Engineer: The binder covers a sheet face and the neighboring helix of ribosome hibernation promoting factor from unclassified Candidatus Omnitrophota.

The target is MNLVITGRHFDLTENLKEEIHKKTERFKRYFSHIIDVHVVISREKGRYQVEIILSAKKLICTSKEEGNDLYLCLNKAIEKIETQLSHLKDKIKDKP

The starting minibinder, our working design, is MSFSDYIYELLTDEQKARLDAALDALRARYGADRVSDDNAGTAAGALLLYAGYRPGPNGEPSREEIQRYFDEALEAYLEDADDDEPFYFLSN

The predicted pose of the binder on its target:
Amino acid sequence: MNLVITGRHFDLTENLKEEIHKKTERFKRYFSHIIDVHVVISREKGRYQVEIILSAKKLICTSKEEGNDLYLCLNKAIEKIETQLSHLKDKIKDKP
Amino acid sequence: MSFSDYIYELLTDEQKARLDAALDALRARYGADRVSDDNAGTAAGALLLYAGYRPGPNGEPSREEIQRYFDEALEAYLEDADDDEPFYFLSN
Repeated sequence: MNLVITGRHFDLTENLKEEIHKKTERFKRYFSHIIDVHVVISREKGRYQVEIILSAKKLICTSKEEGNDLYLCLNKAIEKIETQLSHLKDKIKDKP
Repeated sequence: MSFSDYIYELLTDEQKARLDAALDALRARYGADRVSDDNAGTAAGALLLYAGYRPGPNGEPSREEIQRYFDEALEAYLEDADDDEPFYFLSN
């Protein structure tokens, strides 16, 4: 799994990068053949936007969140991806 | 605006129309439960990343760069989706 973190209009701290890494590692619990995860965090006019794009063979999952609280947006975006992966794992990974 | 929305804004009108048509065709083929009924803006950035484009740490690619990469990215995505195995594009 290759993780890329991009900050638009604010600086990413090492602590934030480590937190993102920990949270995105959870995706492996649902799907073992993830190729790329891209987390894009933007700040505009006092609001944060978090977009997560996960790719694997024949699979693209995305989530977007916006709000005043960066960590809340990040957590919600992560949960959206986990929900998508949880729904799919019985259809893709374990399908005979 | 999100990264995907920003990428969509950099596309030509022809590229936007091609993306819209491609998503409609895939949704008709695989169904809305496998190909989300989202707007093309969400898909534009996702397709570039799916095809292997990697923005730098500041995430601000040029219009010329994006327009050059997008046609190849869309073509690669459609080639992967052109077999009988399930394909999924999920967005929320």

Analyst: These structures and binding outcomes, however plausible, are computed rather than measured.

Engineer: Would a variant with aspartate in place of Ser4 and Ser91, and phenylalanine in place of Asp5, bind less well?

Analyst: Yes, far less well, with no reliable pose predicted. Originally the serines hydrogen-bond to target Glu51 and Thr62, and Asp5 pairs with target Lys64. Aspartate beside Glu51 may be repelled, and phenylalanine cannot form a salt bridge.

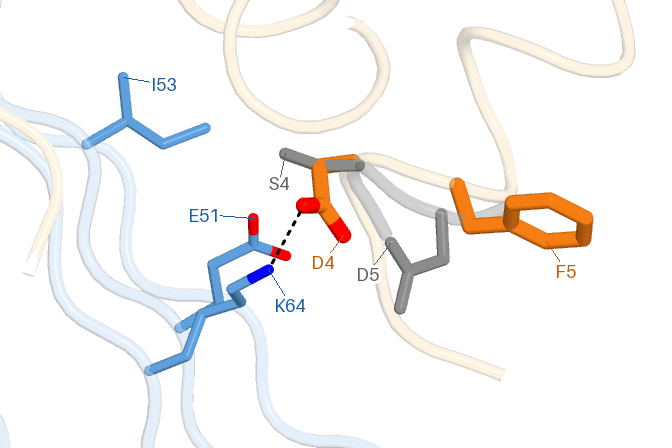
Aspartate and phenylalanine (orange) in place of Ser4 and Asp5 (gray), near target Glu51 and Lys64 (blue). The close-ups each come from a single predicted structure, whose polar contacts are dashed; the text counts only contacts that most of the models share.

Engineer: Would phenylalanine in place of Tyr6, proline in place of Glu85 and tyrosine in place of Ser91 help or hurt?

Analyst: Hurt, as modelled. Binder positions 6 and 85 only graze the target, but strand position 91 loses its hydrogen bond to target Thr62, a possible cause.

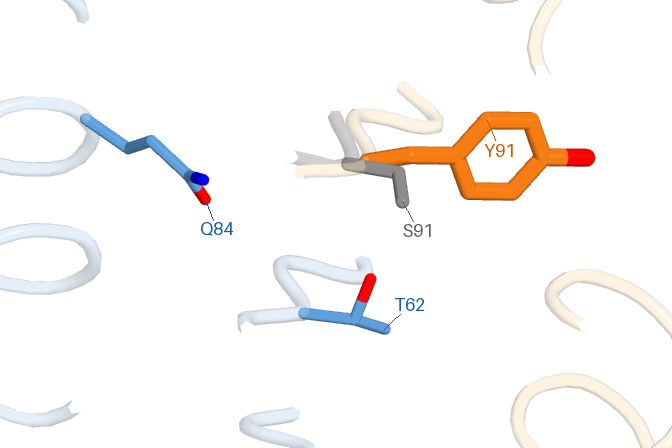
Tyrosine in place of Ser91, near target Thr62 and Gln84.

Engineer: Do tyrosine in place of Leu49 and valine in place of Leu90 compromise binding?

Analyst: Yes, predicted binding suffers. Tyrosine adds contact with target Asp36, but the shorter valine misses target Cys61, and the binder strand's end loses hydrogen bonds to target Thr62.

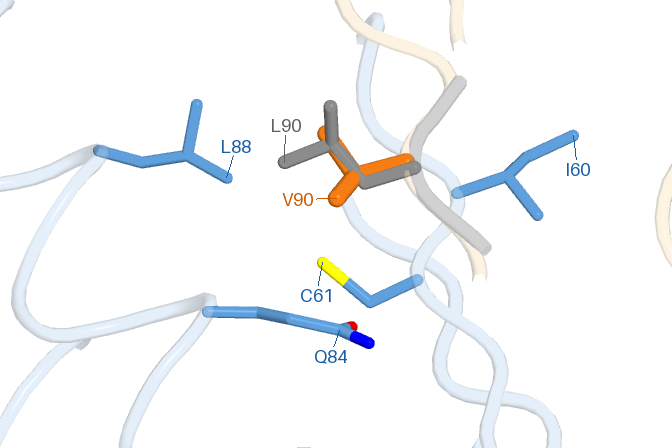
Valine in place of Leu90, near target Cys61 and Leu88.

Engineer: Are glycine in place of Ala46 and glutamine in place of Phe87 likely to make the binder stickier?

Analyst: No, expect it to be less sticky. Glutamine still meets target Lys58, but glycine gives up packing against target Ile53 and may loosen the binder's third helix.

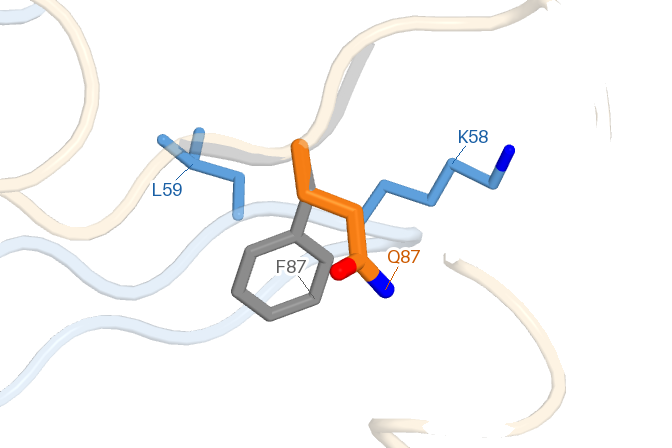
Glutamine in place of Phe87, near target Lys58.

Engineer: True or false: arginine in place of Tyr6, proline in place of Tyr88 and glutamine in place of Asn92 favor binding.

Analyst: False; they are predicted to disfavor it. Backbone pairing with target Lys58, Ile60 and Thr62 is lost at binder positions 88 and 92. Proline, lacking an amide hydrogen, plausibly disrupts the strand.

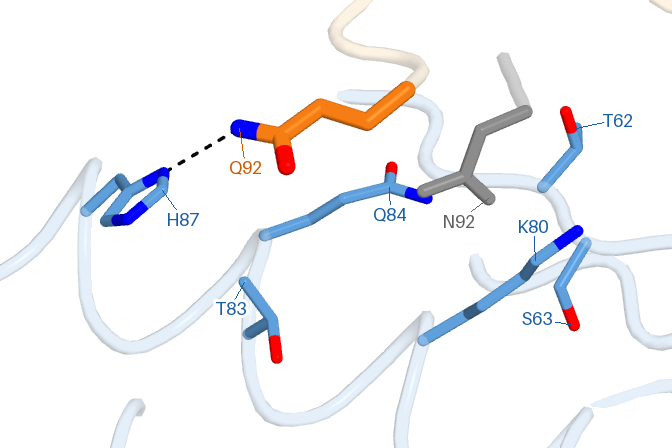
Glutamine in place of Asn92, near target Thr62 and Gln84.

Engineer: Would a variant with methionine in place of Tyr50, histidine in place of Glu60 and tryptophan in place of Leu90 bind less well?

Analyst: Yes, by prediction. Methionine keeps tyrosine's partners, but histidine forfeits the salt bridge to target Arg8, and tryptophan loses contact with target Cys61.

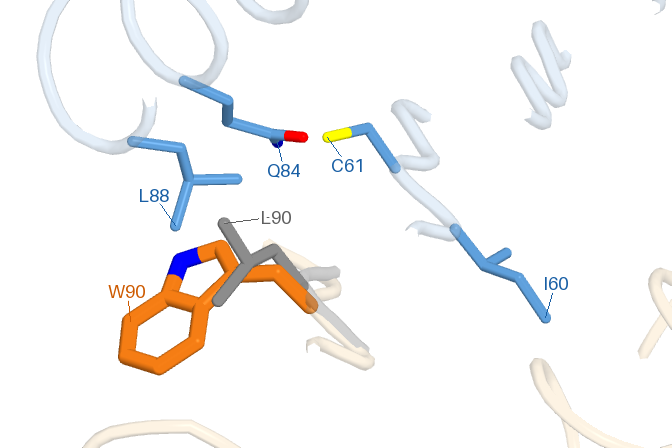
Tryptophan in place of Leu90, near target Cys61 and Gln84.

Engineer: Would proline in place of Ser4 and methionine in place of Tyr50 help or hurt?

Analyst: Hurt badly; no dependable complex is predicted. This methionine previously allowed docking, so suspicion falls on proline, which cannot donate serine's hydrogen bonds to target Glu51.

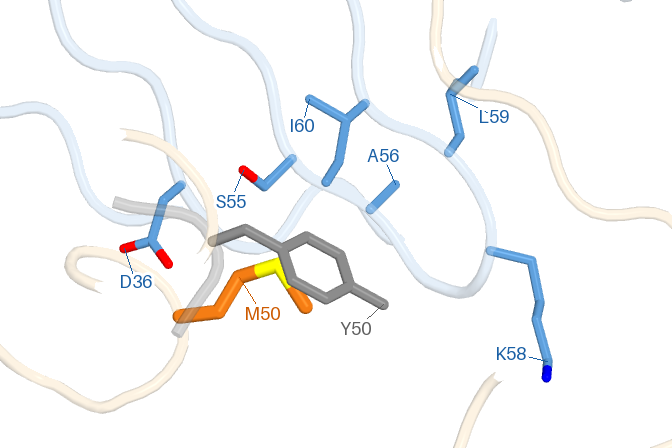
Methionine in place of Tyr50, near target Ser55 and Ile60.

Engineer: Do asparagine in place of Ser4, isoleucine in place of Tyr50 and tyrosine in place of Glu60 compromise binding?

Analyst: Yes, severely in the prediction, which leaves the binder's placement uncertain. Changing Ser4 again accompanies collapse, suggesting that its fit against target Glu51 matters, though that substitution is not isolated.

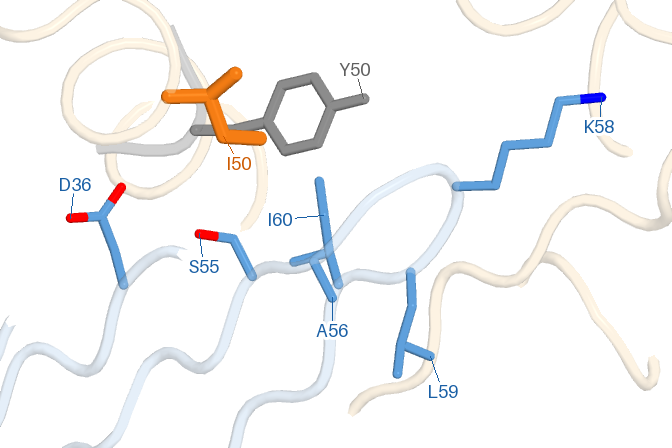
Isoleucine in place of Tyr50, near target Ser55 and Ile60.

Engineer: Are glutamine in place of Phe3 and methionine in place of Tyr88 likely to make it stickier?

Analyst: No, less sticky, as computed. Glutamine loses target Arg8 and Glu51, and methionine loses target Leu59 and Ile92. Aromatic rings probably cover these patches better.

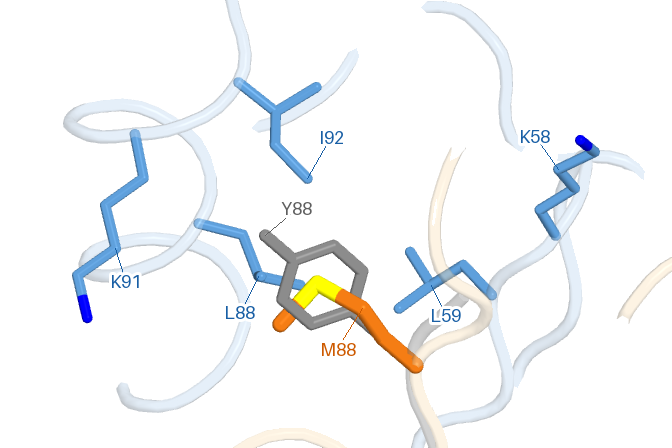
Methionine in place of Tyr88, near target Leu59, Leu88 and Ile92.

Engineer: True or false: methionine in place of Leu49, with glutamine in place of Tyr50 and Asp83, favors binding.

Analyst: False; predicted binding weakens. Binder positions 49 and 50 lose hydrophobic contact with target Ile53 and Ile60, and neutralizing position 83 removes a salt bridge to target Lys58. The working design is still the original.

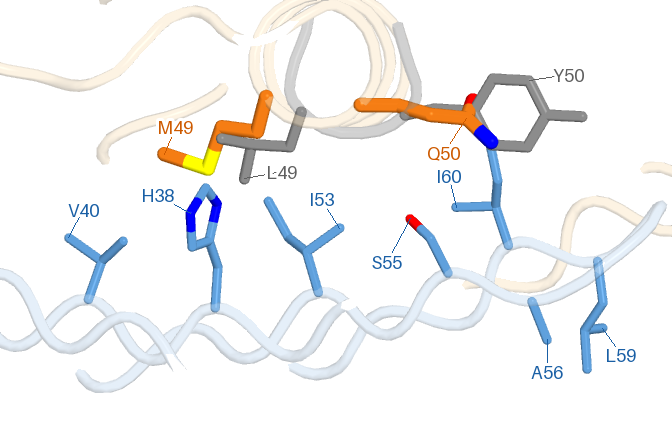
Methionine and glutamine in place of Leu49 and Tyr50, near target Ile53 and Ile60.

Engineer: Would a variant with glutamate in place of Pro57, valine in place of Tyr77 and glutamine in place of Asn92 bind less well?

Analyst: No, it is predicted to bind better and becomes the working design. Glutamate hardly engages, and valine loses target Ile60, but glutamine extends backbone pairing from target Thr62 to Lys64. That may help when the strand is intact, unlike in the earlier variant with binder Pro88.

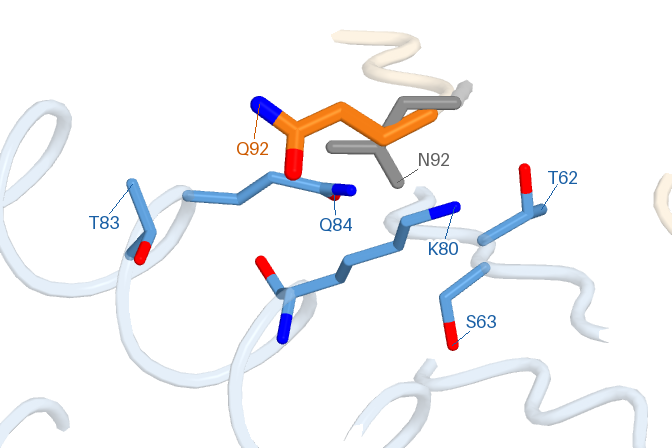
Glutamine in place of Asn92, near target Thr62, Lys80 and Gln84.

Engineer: Would phenylalanine in place of Tyr30 and asparagine in place of Arg54 help or hurt?

Analyst: Neither, really, as modelled, so both are dropped. Binder position 30 is peripheral. Asparagine loses the salt bridge to target Asp36, perhaps offset by new loop hydrogen bonds to target Thr6 and Gly7.

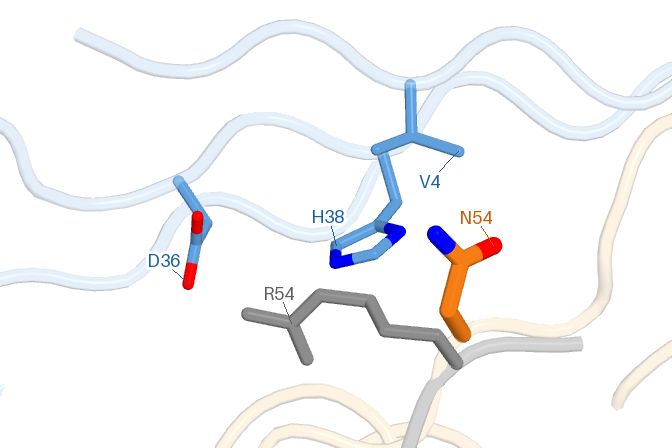
Asparagine in place of Arg54, near target Asp36 and His38.

Engineer: Do arginine in place of Asn58 and aspartate in place of Glu60 compromise binding?

Analyst: No, predicted binding matches the working design, which stays. In this loop, aspartate preserves the bonds to target Arg8 and His9, while arginine gains a salt bridge to target Asp11 without evident net benefit.

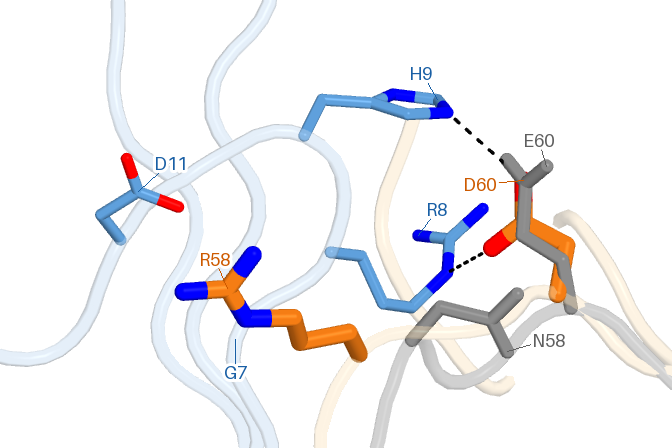
Arginine and aspartate in place of Asn58 and Glu60, near target Arg8 and Asp11.

Engineer: Are serine in place of Met1 and histidine in place of Phe3 likely to make it stickier?

Analyst: No, expect less sticky. Serine loses backbone hydrogen bonds to target Arg8 and Glu44. Histidine still lies against target Arg8 and Val40, though its polar ring may suit valine less.

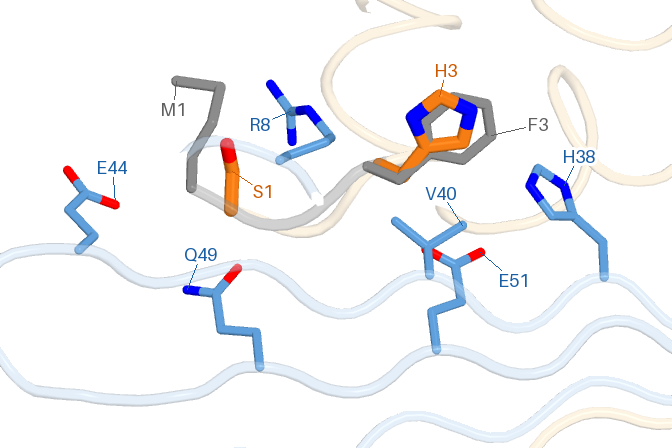
Serine and histidine in place of Met1 and Phe3, near target Arg8 and Val40.

Engineer: True or false: alanine in place of Asp24 and proline in place of Gly56 favor binding.

Analyst: True, by prediction, and both carry forward. Neither gains a contact, so the interface doesn't explain it. Alanine may stabilize the binder's second helix, and proline may stiffen its loop.

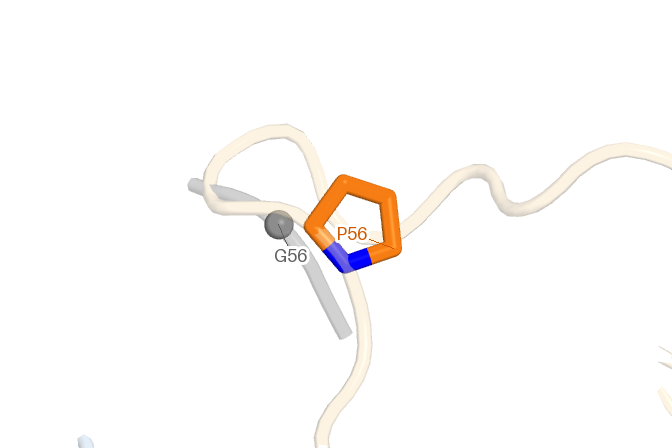
Proline in place of binder Gly56.

Engineer: Would a variant with glutamine in place of Met1, glutamate in place of Asp5 and arginine in place of Tyr69 bind less well?

Analyst: Yes, as computed, for unclear reasons. Binder positions 1 and 5 keep their bonds, position 69 has no lasting contact, and contacts elsewhere are both gained and lost.

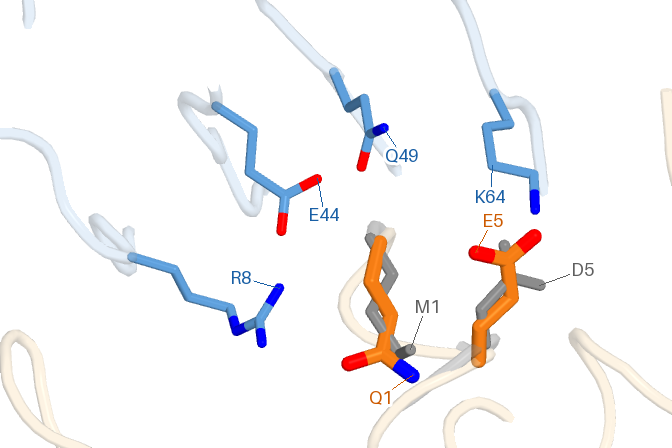
Glutamine and glutamate in place of Met1 and Asp5, near target Glu44 and Lys64.

Engineer: Would tyrosine in place of Arg54, asparagine in place of Glu60 and glutamate in place of Leu90 help or hurt?

Analyst: Neither, by prediction, so none is kept. Hydrogen bonds replace the salt bridges to target Asp36 and Arg8, perhaps compensating. Glutamate loses target Cys61 but maintains the strand pairing.

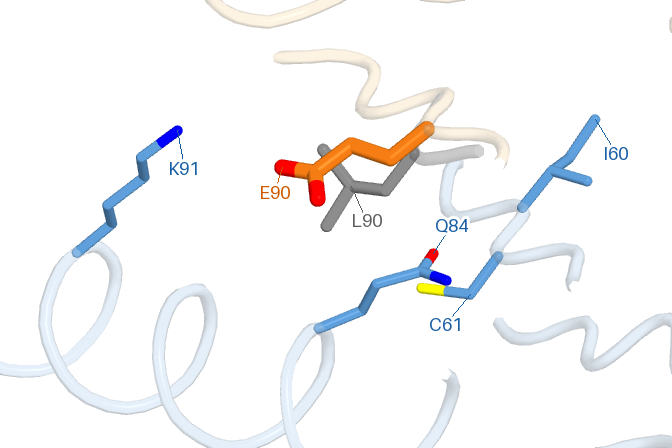
Glutamate in place of Leu90, near target Cys61 and Gln84.

Engineer: Do glutamine in place of Tyr30 and glutamate in place of Leu49 compromise binding?

Analyst: No, they are a predicted improvement, and both stay. Glutamine makes no stable contact. Glutamate trades packing against target Ile53 for a hydrogen bond to target His38, suggesting that this histidine welcomes a polar partner.

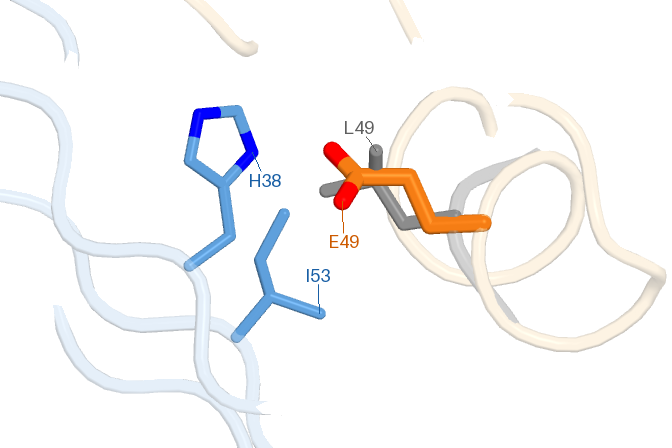
Glutamate in place of Leu49, near target His38 and Ile53.

Engineer: Which design comes out best?

Analyst: That last variant, predicted to bind far better than the start: MSFSDYIYELLTDEQKARLDAALAALRARQGADRVSDDNAGTAAGALLEYAGYRPPENGEPSREEIQRYFDEALEAVLEDADDDEPFYFLSQ

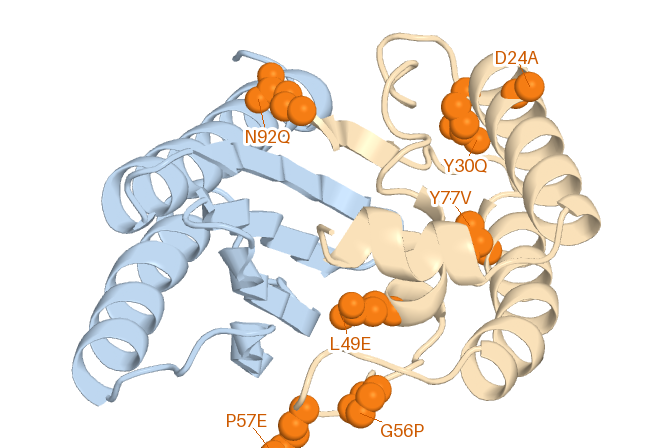
The final complex, with the target pale blue, the binder pale orange and substituted side chains as orange spheres.

Engineer: What does this target want from a binder?

Analyst: The predictions favor a binder strand paired along target Lys58 to Lys64, with aromatic Tyr88, Leu90, hydroxyl-bearing Ser91 and Gln92. At the binder's other end, they favor Phe3 against target Val40, small Ser4 bonding to target Glu51, and Asp5 beside target Lys64. In between, binder Glu49 suits target His38, Tyr50 covers target Ile60, and charged or hydrogen-bonding residues at 54 and 60 meet target Asp36 and Arg8.

They argue against replacing binder Ser4, putting proline in the strand, or removing the rings of Phe3 and Tyr88. Because the substitutions come in groups, each individual preference remains an inference.